Interviewer: We start with a nanobody against a bacterial BrnT family toxin.

Target: MIITELLWDEETVLHIQSKHQVEPQEVEELCFAEDIPLIEVGRGGAPIYYVLGQTLGGRYLFIVICYLFRGKAKVITARDMDQHEKRRYNRRR

Starting design: EVQLVESGGGLVQAGGSLRLSCAASGFTVSDNWMYWYRQAPGKEREWVAAIFDNGSTSYADSVKGRFTISRDNSKNTVYLQMNSLKPEDTAVYYCNVEINPDSLYAESYWGQGTQVTVSS

How does it sit?

Designer: Every structure and outcome here is a model's prediction, not an experimental measurement. Numbering runs sequentially along each chain. The binder's W33 and F52 cover a hydrophobic patch on the target's strands around I76, while its Y35 and W47 rest on the target's A46 loop. CDR2 supplies hydrogen bonds. In CDR3, D102 forms a salt bridge with the target's R79, and L104 nestles among the target's E40, Y50, F62 and R88.

Interviewer: What does N54→H do, in CDR2?

Designer: It is predicted to boost binding greatly. Asparagine hydrogen-bonds to the target's T12. Histidine keeps that bond, adds one to the target's I76 backbone, and packs against E11, T12, H15 and I76. A polar ring probably suits this spot by both filling space and bonding. The binder's framework Y37 also engages the target's G45 and A46. This mutant becomes the template.

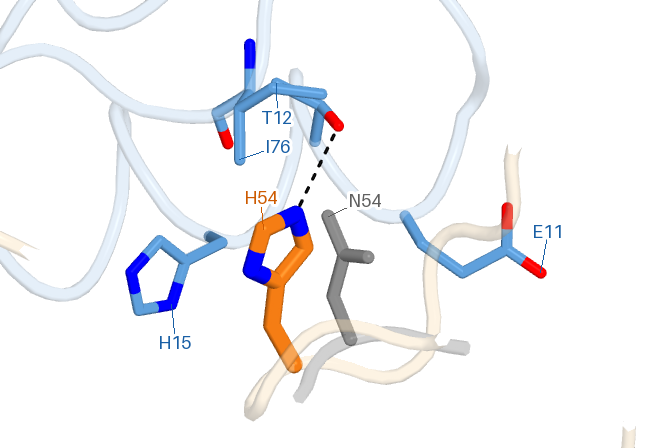
N54→H is shown with the old side chain gray, the new one orange, and target residues E11, T12, H15 and I76 blue. Throughout, dashed lines are the polar contacts of just the one model drawn; only those that persist from model to model count as bonds in the text.

Interviewer: And Y105→F, in CDR3?

Designer: The predicted effect is neutral, so the template stays. Tyrosine packs and hydrogen-bonds with the target's H84, whereas phenylalanine, lacking the hydroxyl, only grazes its R43. The H84 contact seems dispensable.

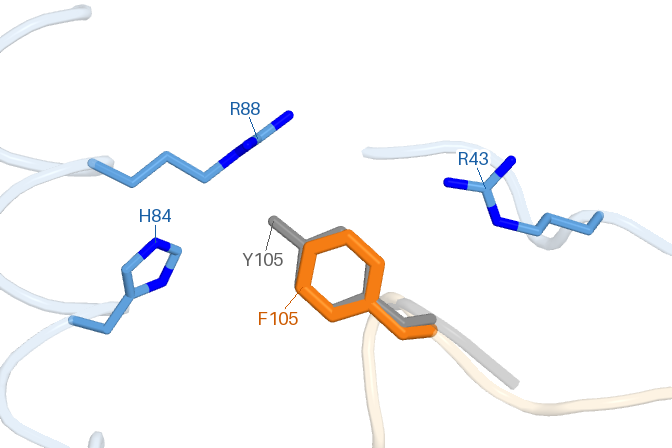
Y105→F is shown with target residues R43, H84 and R88.

Interviewer: What about S58→L in CDR2, with L104→S and A106→I in CDR3?

Designer: That mutant is far inferior by the score. L58 gains packing on the target's I48 and C66, and I106 just brushes Y50, but little polar S104 gives up leucine's niche, and the pose shifts. Emptying that niche is a plausible cause, though the edits cannot be separated.

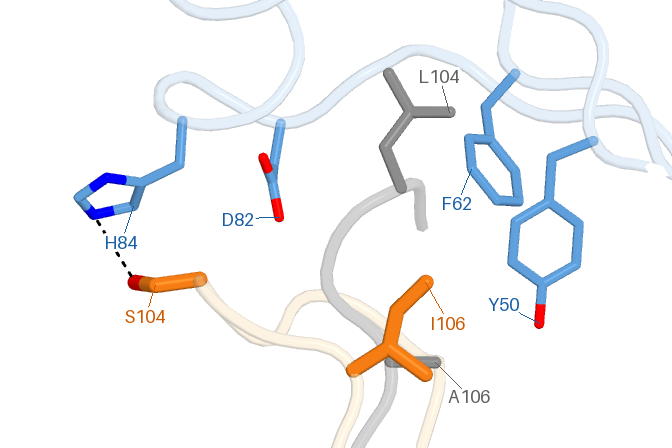
L104→S and A106→I appear near target Y50, F62, D82 and H84, with the old binder laid onto the new pose.

Interviewer: How do F52→W in CDR2, D102→K and Y105→F fare?

Designer: They are computed to be highly unfavorable. No reliable pose emerges, so new contacts cannot be read. Tryptophan might crowd the target's I48 and I76, and lysine puts a positive charge where aspartate pairs with its R79.

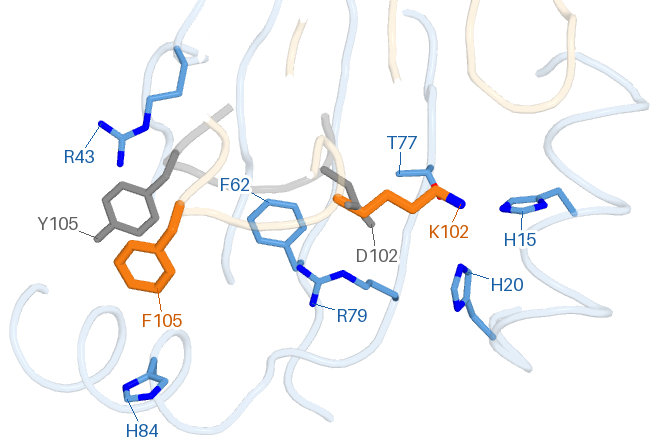
D102→K and Y105→F are shown with target residues including R43, R79 and H84.

Interviewer: Suppose D102→K comes with S56→V and T57→S in CDR2?

Designer: The predicted effect is negative. K102 keeps the backbone bond to the target's R79 and reaches H15 and T77, but loses the salt bridge and approaches the similarly charged K19. V56 trades a hydrogen bond to the target's D9 for packing, while S57 preserves the backbone bond to K74. Either lost polar pairing could matter.

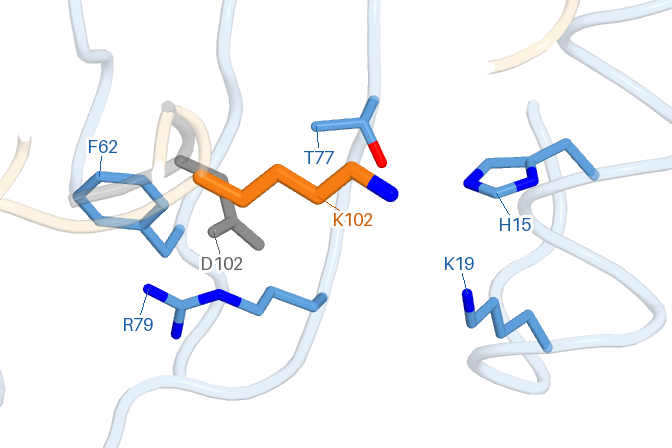
D102→K is shown with target residues H15, K19, T77 and R79.

Interviewer: And S58→F alone?

Designer: It is predicted to diminish binding sharply. Serine only skims the target's C66, L68 and K74, whereas phenylalanine packs against C66 and L68. However, the binder's Y35 loses the target's A46, and its Y37 slides from G45 to G44. The bulky ring seems to gain local contact by disturbing the fit elsewhere.

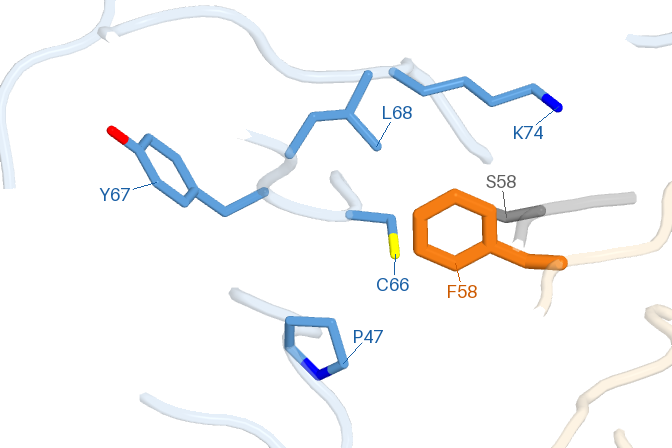
S58→F is shown with target residues C66, L68 and K74.

Interviewer: What of S56→L, S58→Y and Y105→L?

Designer: By the score, this mutant is much inferior. L56 touches the target's D9 without serine's hydrogen bond, and L105 finds no stable partner. Y58 sits as phenylalanine does, Y37 slides again, and the binder's T57 loses its bond to the target's K74. That fits an aromatic ring being too large at 58, without isolating it.

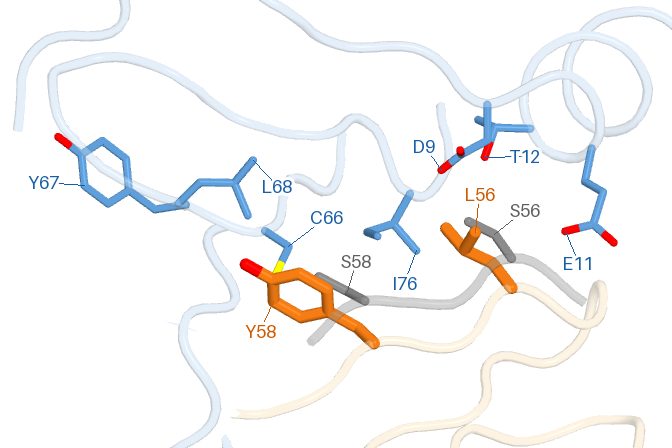
S56→L and S58→Y are shown with target residues D9, C66 and L68.

Interviewer: Next, H54→N, S58→V and Y105→E?

Designer: The computed result is strongly unfavorable. N54 retains hydrogen bonds to the target's T12 and I76 but lacks the ring's packing. V58 settles against the target's C66 and K74, and E105 makes no lasting contact. Losing histidine is a likely contributor, given the first mutant.

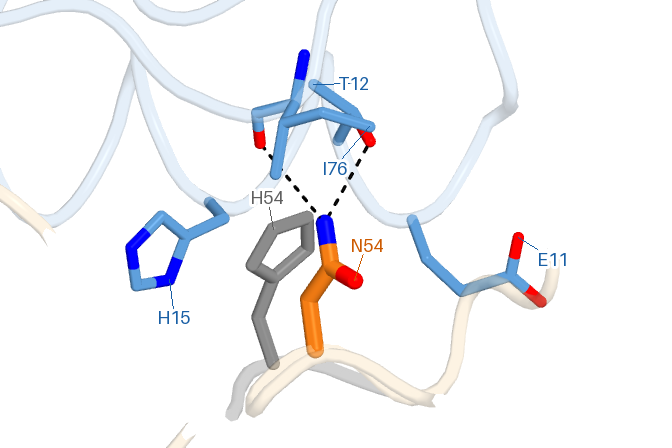
H54→N is shown with target residues E11, T12, H15 and I76.

Interviewer: And S58→V with S103→V and A106→P in CDR3?

Designer: This mutant is superior by the score and becomes the template. Compact, nonpolar V58 packs against the target's C66 and K74, which serine hardly reaches. V103 loses a backbone bond to the target's Y50, and P106 merely brushes that residue, though proline may stiffen the loop. The binder's S56 gains a bond to the target's T12, and its Y105 moves from H84 to E40 and R43. No edit can claim the gain alone.

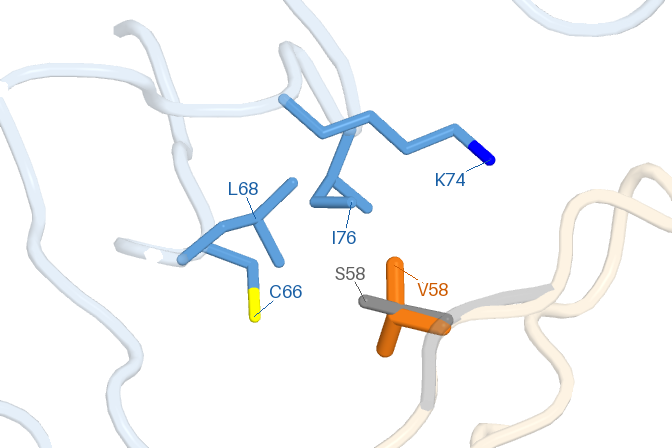
S58→V is shown with target residues C66, L68, K74 and I76.

Interviewer: What happens with Y35→F in CDR1, V58→N and Y105→L?

Designer: The predicted effect is strongly negative. F35 still rests on the target's A46, but polar N58 keeps C66 while losing K74. L105 cannot make tyrosine's hydrogen bond to the target's E40 and scarcely meets R43. Several modest losses may add up.

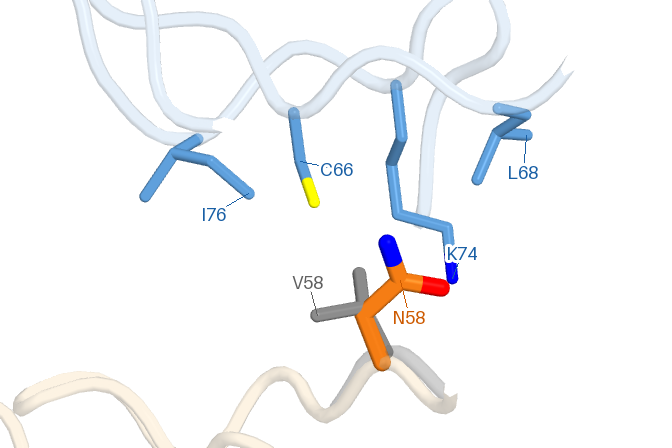
V58→N is shown with target residues C66, L68, K74 and I76.

Interviewer: How about Y35→P, Y59→V in CDR2, and V103→T?

Designer: They are predicted to diminish binding greatly. T103 regains the backbone bond to the target's Y50, but P35 loses A46, and V59 loses a faint touch on L68. Proline may also distort the binder's strand, since it lacks a backbone hydrogen to donate.

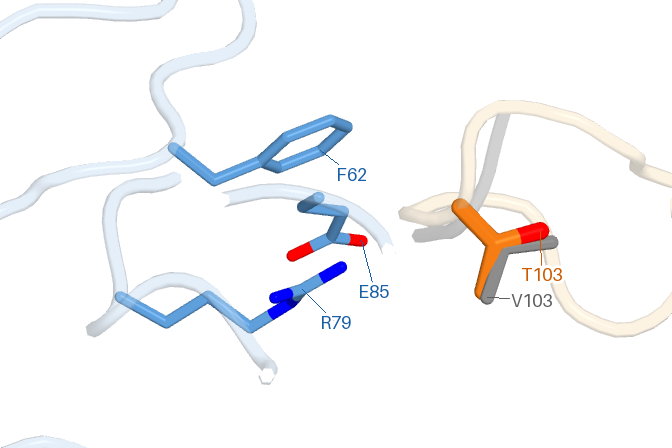
V103→T is shown with target residues F62, R79 and E85.

Interviewer: And Y35→A, F52→M and D102→A?

Designer: That combination is far inferior by the score. A35 no longer reaches the target's A46, M52 holds I76 but not I48, and A102 keeps the backbone bond to R79 without the salt bridge. Trimming aromatic rings and removing a charge probably loosens the whole interface.

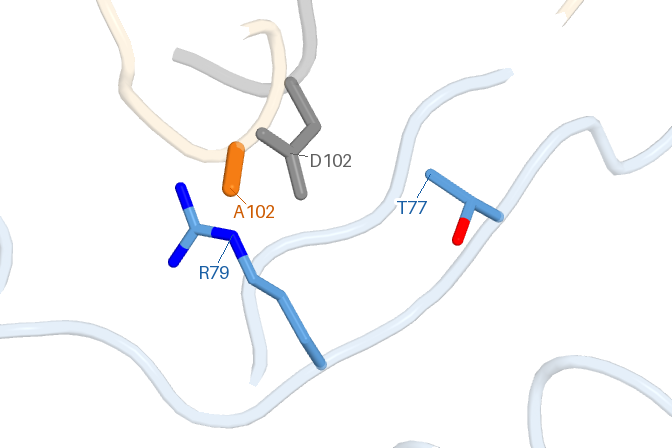
D102→A is shown with target residues T77 and R79.

Interviewer: What does H54→N do by itself?

Designer: It is computed to be very unfavorable. Asparagine still bonds to the target's T12 and touches E11, but the H15 and I76 contacts disappear, as does the binder's S56 bond to T12. This isolates histidine's value in the current template.

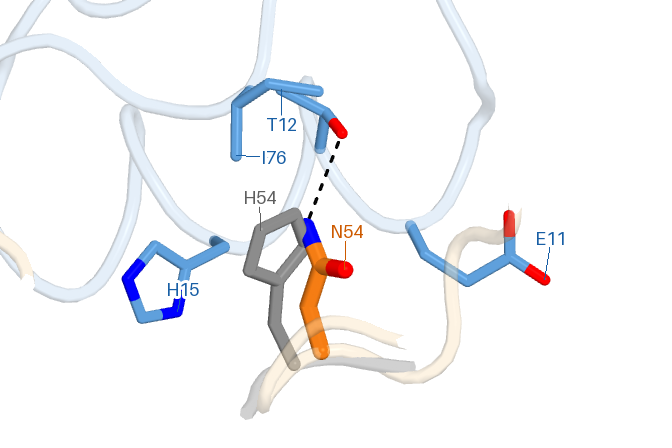
H54→N is shown with target residues E11, T12, H15 and I76.

Interviewer: And H54→N alongside V103→T and Y105→R?

Designer: A large drop in binding is predicted. N54 keeps its hydrogen bonds here but packs only against the target's H15, while T103 sits much like valine. R105 loses the bond to the target's E40 and brings positive charge near R43. Repulsion may contribute, although losing histidine could suffice.

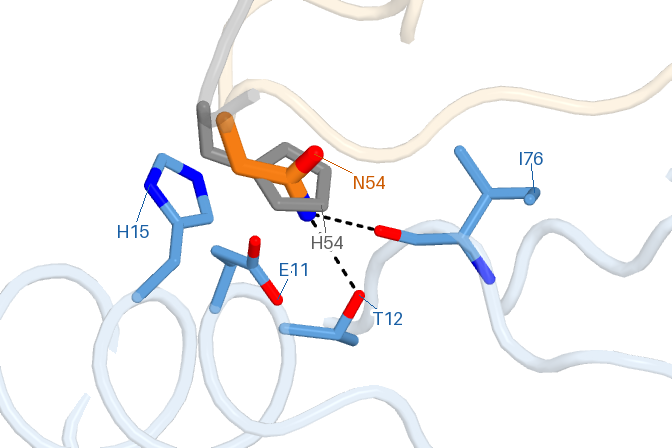
H54→N appears beside target residues E11, T12, H15 and I76.

Interviewer: What about W33→L in CDR1, F52→Y and L104→G?

Designer: The predicted effect is heavily negative, and the model finds no trustworthy pose. The original residues cover the target's V64, I48, I76 and the niche by F62. Shrinking two and adding a hydroxyl to the other plausibly weakens the hydrophobic contact.

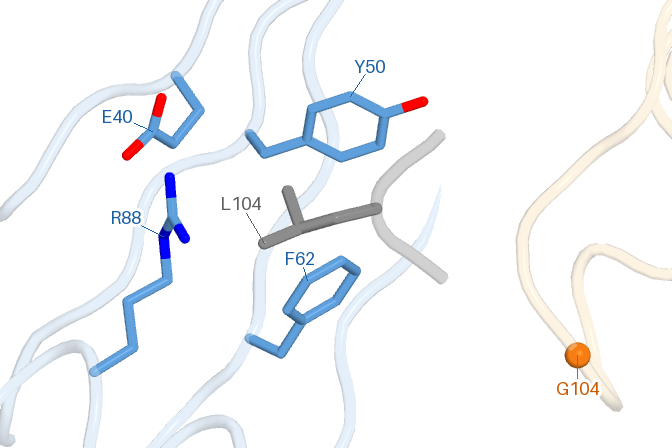
L104→G appears near target E40, Y50, F62 and R88, with the mutant laid onto the template's pose.

Interviewer: And H54→L, D102→Y and Y105→F?

Designer: This mutant is inferior by the score. L54 packs against the target's E11 and H15 but cannot make histidine's hydrogen bonds. Y102 rests on the target's T77, giving up the R79 salt bridge, and F105 packs against E40 and R43 without bonding. Packing alone seems not to replace polar pairing.

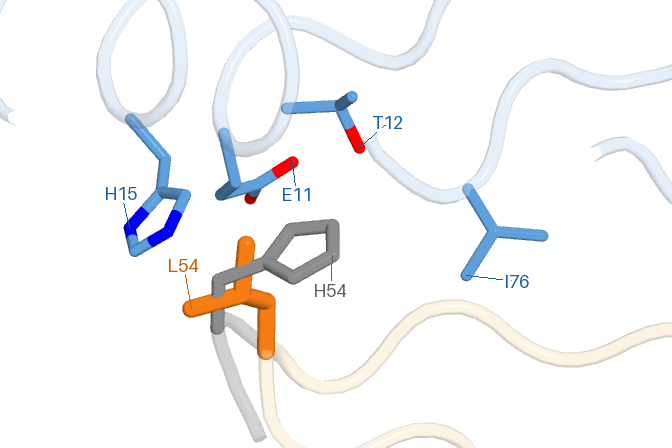
H54→L is shown with target residues E11, T12, H15 and I76.

Interviewer: Which design comes out best overall?

Designer: The template carrying N54→H, S58→V, S103→V and A106→P. It is far superior to the start by the score, with a confidently predicted interface.

Final design: EVQLVESGGGLVQAGGSLRLSCAASGFTVSDNWMYWYRQAPGKEREWVAAIFDHGSTVYADSVKGRFTISRDNSKNTVYLQMNSLKPEDTAVYYCNVEINPDVLYPESYWGQGTQVTVSS

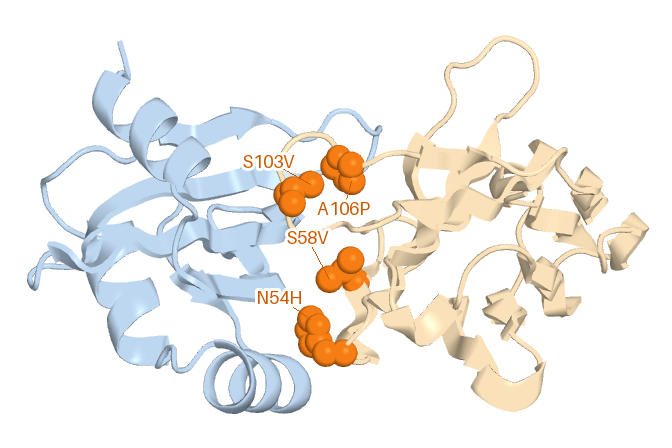
The whole final complex shows the target pale blue, the binder pale orange, and side chains that differ from the start as orange spheres.

Interviewer: So what does this target want from a binder?

Designer: Most clearly, the predictions favor histidine at binder position 54, both packing and hydrogen-bonding between the target's T12 helix and I76. At 58 they favor compact valine, at least alongside V103 and P106, and disfavor aromatic bulk.

Other preferences rest on combined edits or retained contacts. They favor aromatic W33 and F52 on the target's hydrophobic strands, Y35, Y37 and W47 along its A46 loop, and hydrophobic L104 in the niche by F62. They also favor small, polar S56 facing the target's D9 and acidic D102 facing its R79. Y105 fits beside the target's E40 and R43, though phenylalanine is tolerated in an earlier template. They argue against shrinking the hydrophobic anchors, trading polar pairs for mere packing, and placing positive charge at 102 or 105, near the target's basic residues.